The target is a DUF3085 domain-containing protein from Myxococcia, possibly a single domain of it.

Target sequence: MIKATDIADGIVLHLDPDELEAGGGRCSASGAGRVQGSHFFVCIASDERSGNWVPLFSAPGPGRELVPNEAKSGHPRWCESATWYPSDQVWQAPHAAAIAAAIAGGDLSGAGVRNALSEAGVDLIYAAALG

Starting binder sequence: LEEILIIHKEILKKLRAIYQKLKKIKEKSKSKKIIKLIKFLEGIYLKIVRFLRKIYKAVIKEMRKEAQ

Backbone model:
């Protein structure tokens, strides 16, 4: 079970973007650019109340760059998969919205190991998302 | 404080543009010395980005205090 105090820069959760919006999350992209369906999201900046999140994709695309696997920690399925981060799509969401979006499908890995991205990995994505 | 966020975003955009150019030079280069130099510069880039991310978080926090 995810608590608000678990949300820090670099945490990676499997989130449903429709649930994220229902809880008050807002996406910078509109229409076809907005992520569809549950995806890994990484928190790139968090505070006591809310966080900025970036959806991660399993396929390459325009404006997408590869997340370095050496920046990943957690379950092998996260760590060993090819994952891409977008430019110009960032979400702002209250922690409660992220928790609600994660409960159904965004567990912390069944091996008791939390999926995460190193500070260097977060820096790469942060520059793309907020630059 | 909002003006600081605007400046922060402008700095980040310019910095990332430089990083992208460095990546292109690294991809084209056959010189081990040039590749090593670019990797060193990429390290500096990430340190600056980390500092900017910390500033962003601090500014957001201060903006919330002023809204009270």
């Amino acid at each position: 079970m995810i608590k608000a105090t678990d949300i820090a820069d670099g945490i990676v959760l499997h989130l449903d973007p429709d649930e994220l919006e229902a809880g008050g999350g807002r996406c910078s992209a509109s229409g076809a650019g907005r992520v569809q369906g549950s995806h890994f999201f990484v928190c790139i900046a968090s505070d006591e109340r809310s966080g900025n999140w970036v959806p991660l994709f399993s396929a390459p695309g325009p404006g997408r760059e590869l997340v370095p696997n050496e920046a990943k920690s957690g379950h092998p399925r996260w760590c060993e998969s090819a994952t891409w981060y977008p430019s110009d799509q960032v979400w702002q969401a209250p922690h409660a919205a992220a928790i609600a979006a994660a409960i159904a499908g965004g567990d912390l890995s069944g091996a008791g190991v939390r999926n995460a991205l190193s500070e260097a990995g977060v820096d790469l994505i942060y520059a793309a998302a907020l630059g | 404080l909002e003006e600081i966020l605007i400046i922060h975003k402008e700095i980040l955009k310019k910095l990332r543009a430089i990083y992208q150019k460095l990546k292109k030079i690294k991809e084209k280069s056959k010189s081990k010395k040039i590749i090593k130099l670019i990797k060193f510069l990429e390290g500096i880039y990430l340190k600056i980005v980390r500092f900017l991310r910390k500033i962003y978080k601090a500014v957001i926090k201060e903006m919330r205090k002023e809204a009270q």

All structures and binding outcomes here are predictions, with no experimental measurements behind them.

## Mutant 1: position 17

Proline in place of Ala17 left predicted affinity essentially unchanged. Neither residue made steady target contact from this spot in the binder's first helix, although binder Leu12 lost its packing against target Leu130. Alanine stayed.

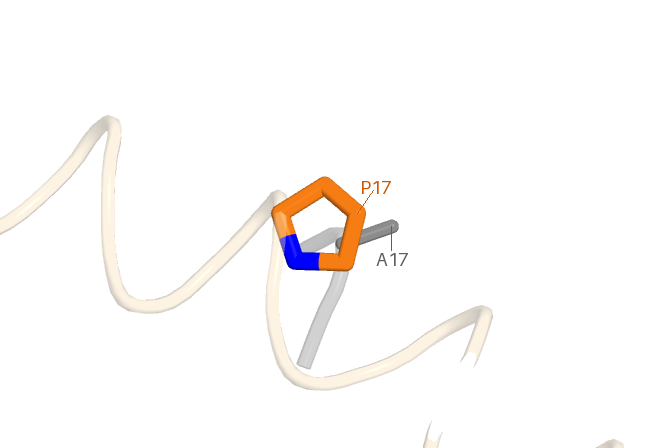
Proline in place of Ala17, with no target residue close enough to draw; close-ups show old side chains in gray, new ones in orange and target residues in blue. Each close-up shows one of several predicted models, with close polar atoms joined by dashes; the text goes by what most predictions agree on, which may be fewer bonds.

## Mutant 2: positions 8, 9 and 50

With valine in place of His8, leucine in place of Lys9 and lysine in place of Arg50, predicted affinity was lower. Valine could not reproduce histidine's hydrogen bond to target Tyr126, and leucine gave up the packing on target Gly131. On the second helix, Lys50 kept the salt bridge to target Glu119 but lost the one to Asp123. Any of these losses may have contributed.

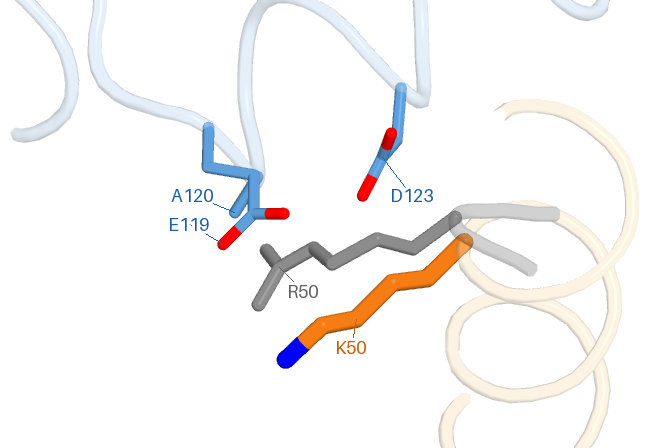
Lysine in place of Arg50, with target Glu119, Ala120 and Asp123.

## Mutant 3: positions 23, 45 and 53

Arginine in place of Lys23, asparagine in place of Tyr45 and glutamine in place of Arg53 were predicted to diminish binding severely. No reliable binding arrangement emerged. Binder Arg53 had formed salt bridges with target Asp9, Glu119 and Asp123, so removing its charge was a plausible cause, though it was not tested alone.

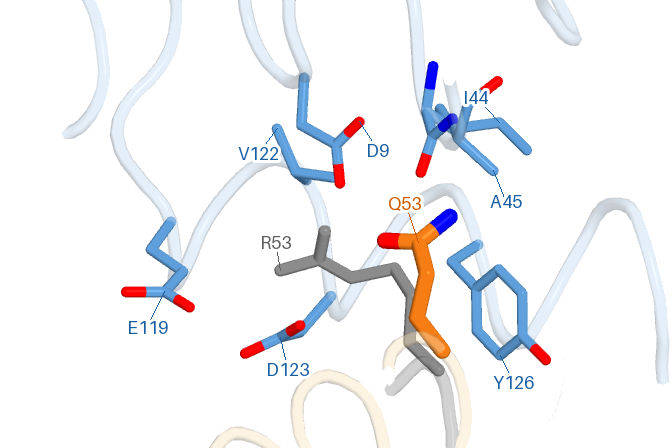
Glutamine in place of Arg53, overlaid on the parent's pose, with target Asp9, Glu119, Asp123 and Tyr126.

## Mutant 4: positions 13 and 62

Predicted affinity increased with glutamine in place of both Lys13 and Glu62. Binder residue 13 packed against target Gly131 before and after, while residue 62 had no steady partner, so the contacts did not explain the gain. This mutant became the parent sequence.

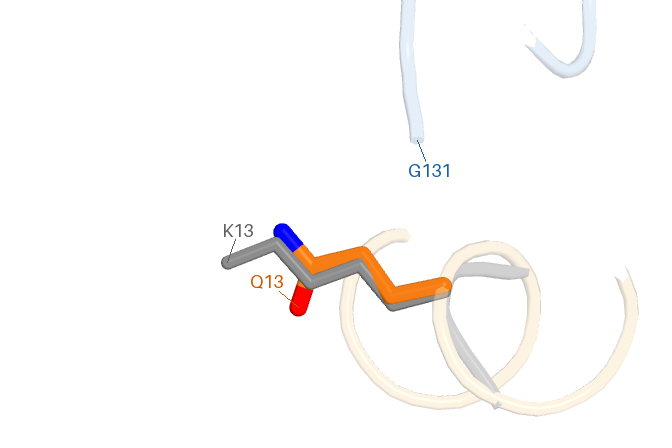
Glutamine in place of Lys13, beside target Gly131.

## Mutant 5: position 8

Asparagine in place of His8 was predicted to boost binding. The smaller amide kept the hydrogen bond to target Tyr126 without histidine's packing. Binder Leu52 gained a backbone hydrogen bond to that tyrosine, and binder Arg53 one to the backbone of target Ile44. These may have outweighed the packing lost on target Leu130 and Arg49. Asn8 joined the parent sequence.

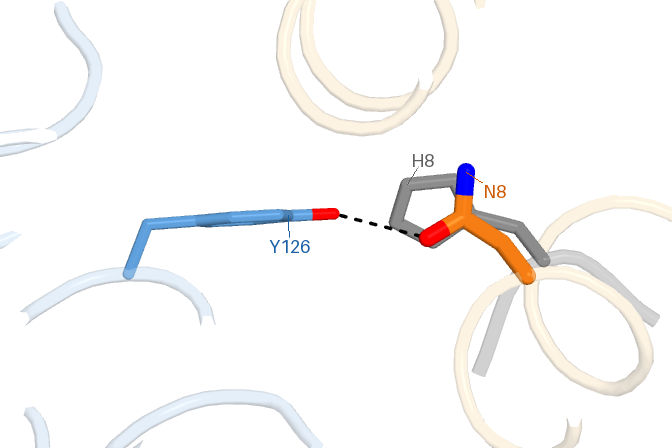
Asparagine in place of His8, beside target Tyr126.

## Mutant 6: position 29

Threonine in place of Ser29 was predicted to be tolerated, without benefit. This binder loop position made no lasting target contact with either small hydroxyl side chain, and serine was retained.

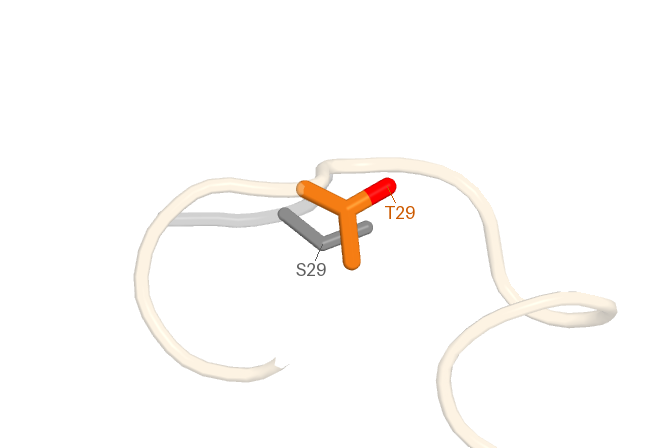
Threonine in place of Ser29, with no target residue near enough to draw.

## Mutant 7: position 16

Leucine in place of Arg16 ranked worse. Arginine had paired with target Glu65 while lying against Ala127 and Ala128. Leucine, shorter and uncharged, only grazed those alanines, and binder Gln20 also lost its hydrogen bond to Glu65. The site appeared to need both reach and charge.

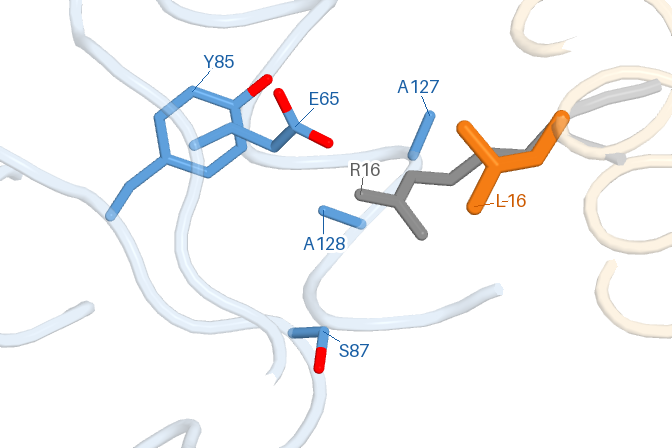
Leucine in place of Arg16, with target Glu65, Ala127 and Ala128.

## Mutant 8: positions 20, 49 and 61

Arginine in place of Gln20, proline in place of Val49 and leucine in place of Lys61 sharply decreased predicted affinity. The binder docked differently, with Arg20 meeting target Glu119 and Asp123, and Leu61 making no steady contact. Val49 had nestled against target Asp123, Tyr126 and Ala127, packing that proline largely lost. Proline may have distorted the second helix, but the mutations were not separated.

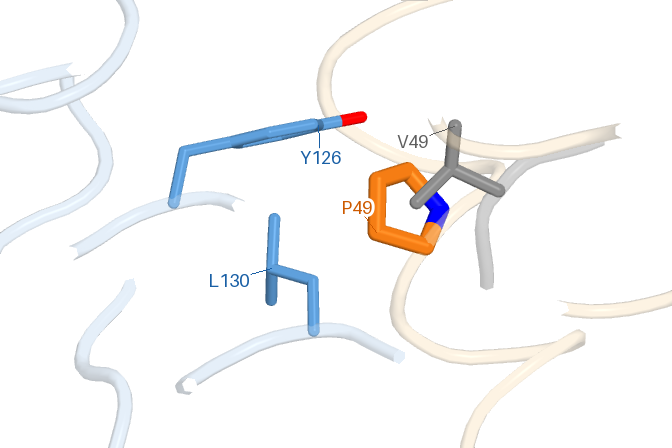
Proline in place of Val49, with the parent overlaid on the new pose, near target Tyr126 and Leu130.

## Mutant 9: position 46

Serine in place of Leu46 was predicted to be highly damaging. Leucine had packed against target Leu124, whereas the small, polar serine merely brushed target Asp123. This hydrophobic pairing therefore seemed to be an important anchor.

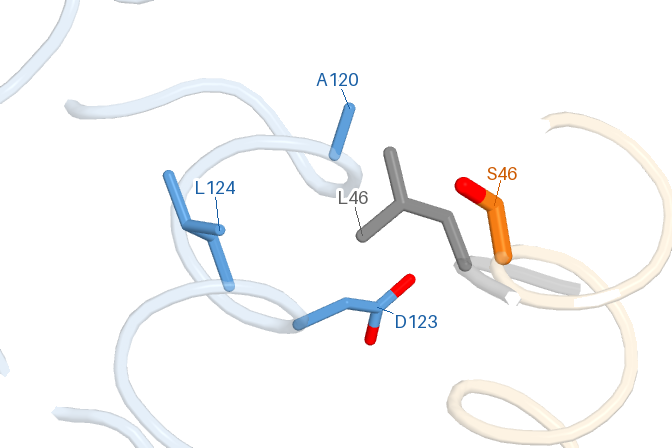
Serine in place of Leu46, with target Ala120, Asp123 and Leu124.

## Mutant 10: positions 21 and 64

Glutamate in place of both Lys21 and Arg64 made little difference to predicted affinity. Binder position 21 had no steady target contact. Glu64 exchanged a salt bridge with target Asp47 for a hydrogen bond to target Ser50, despite the like charge nearby. The parent sequence stood.

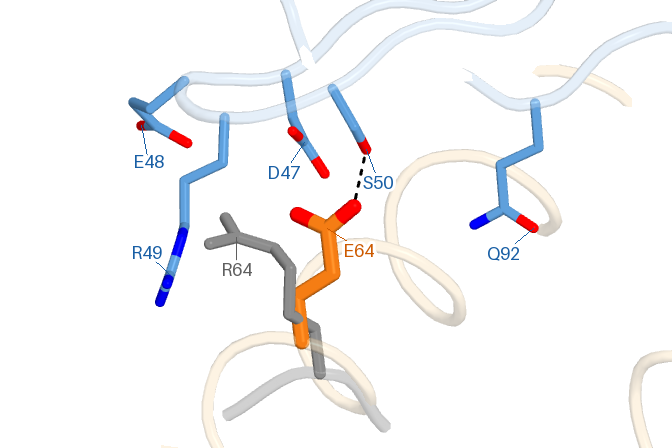
Glutamate in place of Arg64, near target Asp47, Arg49 and Ser50.

## Mutant 11: positions 39, 51 and 64

A mutant with glutamate in place of Lys39, valine in place of Phe51 and glutamate in place of Arg64 ranked level with the parent sequence. Binder positions 39 and 51 did not engage the target, and Glu64 made the same trade as before, suggesting that the bridge to target Asp47 was dispensable. None was adopted here.

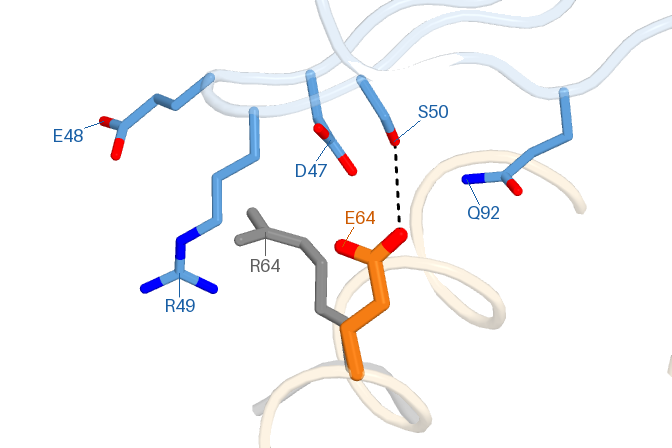
Glutamate in place of Arg64, with target Asp47, Glu48, Arg49 and Ser50.

## Mutant 12: position 20

With phenylalanine in place of Gln20, predicted affinity held steady. The ring packed against target Glu65, perhaps offsetting the loss of glutamine's hydrogen bond and binder Lys23's salt bridge to that residue. The parent sequence kept glutamine.

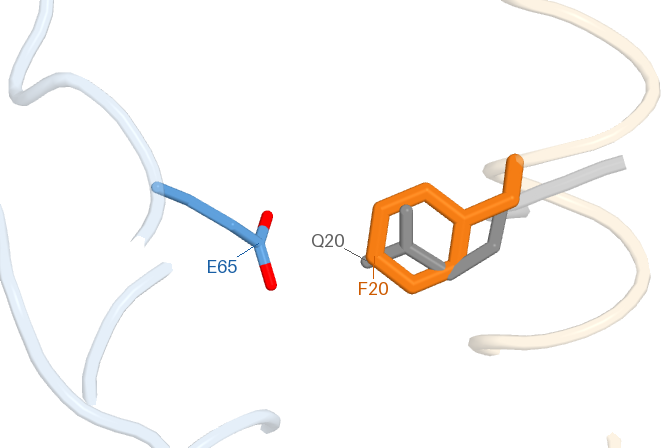
Phenylalanine in place of Gln20, beside target Glu65.

## Mutant 13: positions 13, 16 and 49

Predicted affinity was much lower with histidine in place of Gln13, lysine in place of Arg16 and asparagine in place of Val49. His13 scarcely reached target Gly131, and Lys16, although positive, failed to pair with target Glu65. Asn49 hydrogen-bonded to the backbone of target Asp123 but abandoned the packing on Tyr126 and Ala127. The blame could not be apportioned.

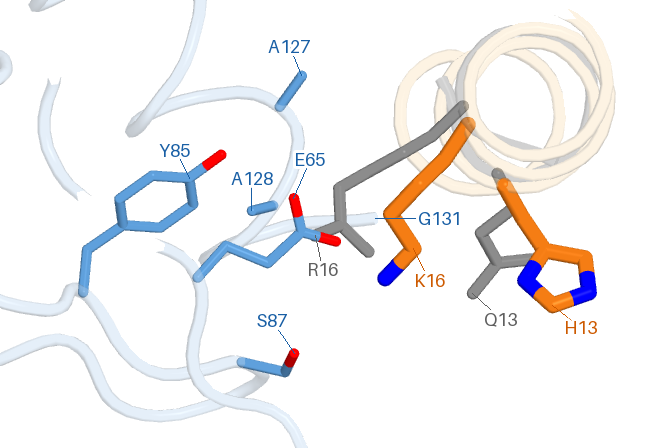
Lysine in place of Arg16 and histidine in place of Gln13, with target Glu65, Ala127, Ala128 and Gly131.

## Mutant 14: positions 13 and 56

Lysine in place of Gln13, together with histidine in place of Tyr56, was predicted to diminish binding. Tyrosine had spanned target Ala45, Asn52, Tyr126 and Leu130, hydrogen-bonding to Asn52. The smaller histidine engaged only Tyr126, with which binder Val49 and Leu52 lost contact. That shrinkage was a likely cause, although Lys13, still against target Gly131, also undid part of an earlier gainful pair of mutations.

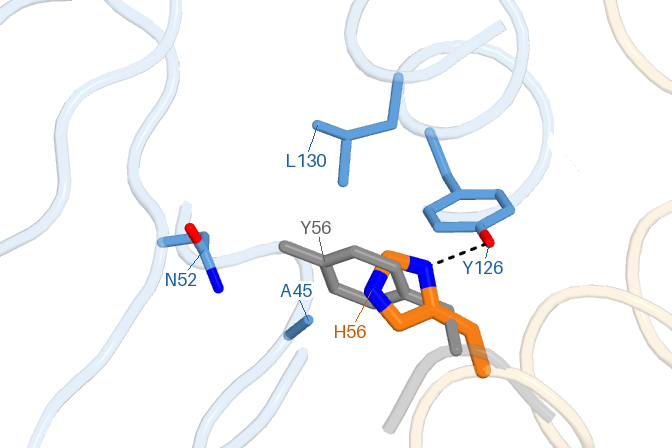
Histidine in place of Tyr56, with target Ala45, Asn52, Tyr126 and Leu130.

## Mutant 15: positions 16, 20 and 53

Asparagine in place of Arg16, lysine in place of Gln20 and methionine in place of Arg53 ranked far worse. The complex could not be modelled with confidence. Both binder arginines had supplied salt bridges to the target's acidic surface, which their neutral replacements could not form, though the separate effects remained unknown.

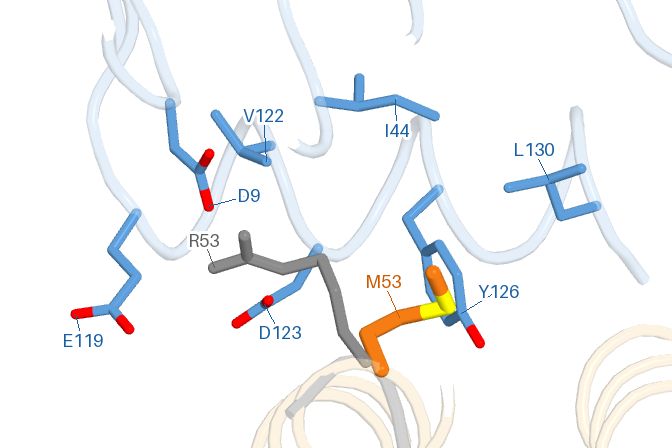
Methionine in place of Arg53, overlaid on the parent's pose, with target Asp9, Glu119, Asp123 and Tyr126.

## Mutant 16: positions 13 and 49

Methionine in place of Gln13 and isoleucine in place of Val49 decreased predicted affinity steeply. The contacts gave no explanation: Met13 still lay against target Gly131, and Ile49 against target Asp123, Tyr126 and Ala127. Crowding by isoleucine's extra carbon was possible, but methionine could also have been responsible.

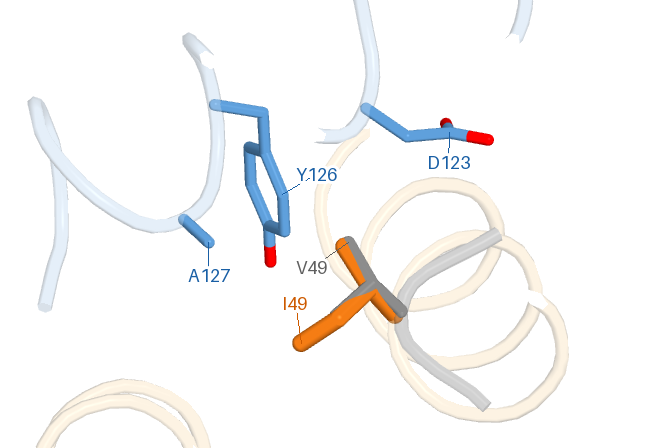
Isoleucine in place of Val49, with target Asp123, Tyr126 and Ala127.

## Mutant 17: position 47

Glutamate in place of Lys47 was predicted to be neutral. Although next to the binder's Leu46, neither side chain engaged the target steadily, and the charge reversal was not kept.

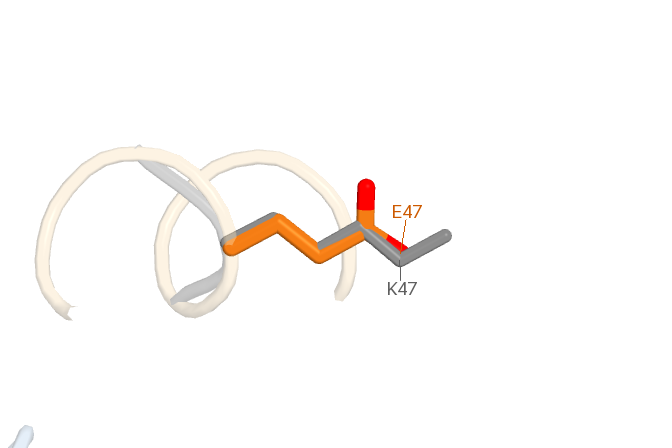
Glutamate in place of Lys47, with no target residue within drawing range.

## Mutant 18: positions 20, 39 and 64

Phenylalanine in place of Gln20, with glutamate in place of both Lys39 and Arg64, was predicted to be advantageous. Phe20 packed against target Glu65, Glu64 hydrogen-bonded to target Ser50 near Asp47, and Glu39 had no steady partner. Each had appeared in a mutant with unchanged predicted affinity, so none could be credited individually, and their own contacts did not explain the joint gain. All were kept.

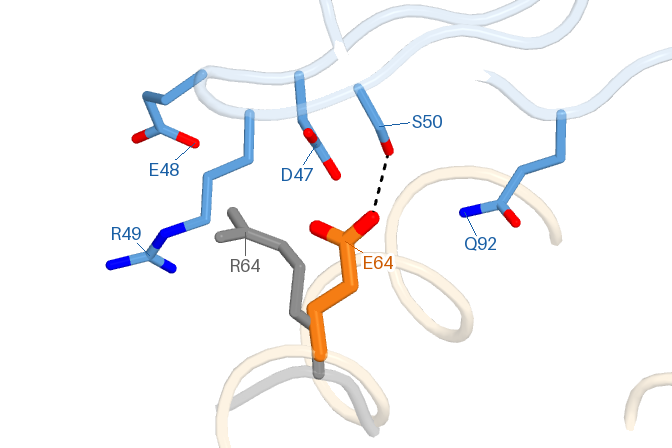
Glutamate in place of Arg64, beside target Asp47, Arg49 and Ser50.

## What the target wants from a binder

Mutant 18 was the best design, with a confidently modelled interface and far higher predicted affinity than the start. It carried Asn8, Gln13, Phe20, Glu39, Gln62 and Glu64.

Final binder sequence: LEEILIINKEILQKLRAIYFKLKKIKEKSKSKKIIKLIEFLEGIYLKIVRFLRKIYKAVIKQMEKEAQ

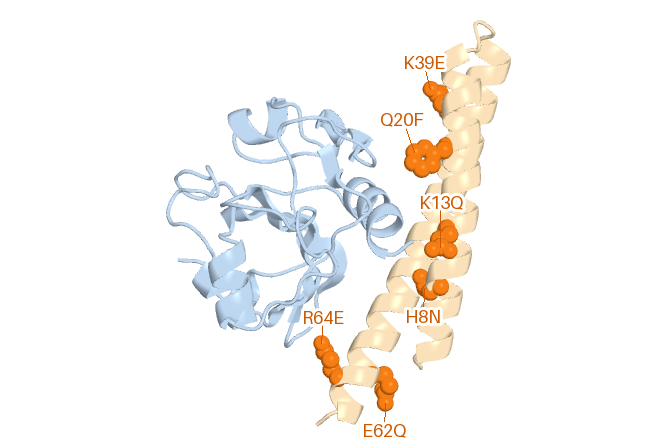
The final complex, with the target in pale blue, the binder in pale orange and side chains that differ from the start as orange spheres.

The predictions favored two helices gripping the target's helical surface around Tyr126. Single mutations gave the clearest support to hydrophobic leucine at binder position 46 against target Leu124, long, positive arginine at 16 reaching target Glu65, and a small hydrogen-bonding amide at 8 beside target Tyr126.

Combined mutations suggested keeping the binder's Arg50 and Arg53 against the target's acidic patch, compact Val49 against its helix, and Tyr56 stretching between its Asn52 and Leu130. Glutamine was favored at binder position 13, though never tested alone. Positions 20 and 64 accepted quite different chemistry, and those without target contacts were generally forgiving.

The predictions argued against a small polar residue at binder position 46 and against losing arginine at 16. Less directly, they discouraged neutralizing Arg53, shrinking Tyr56 or replacing Val49, even with isoleucine.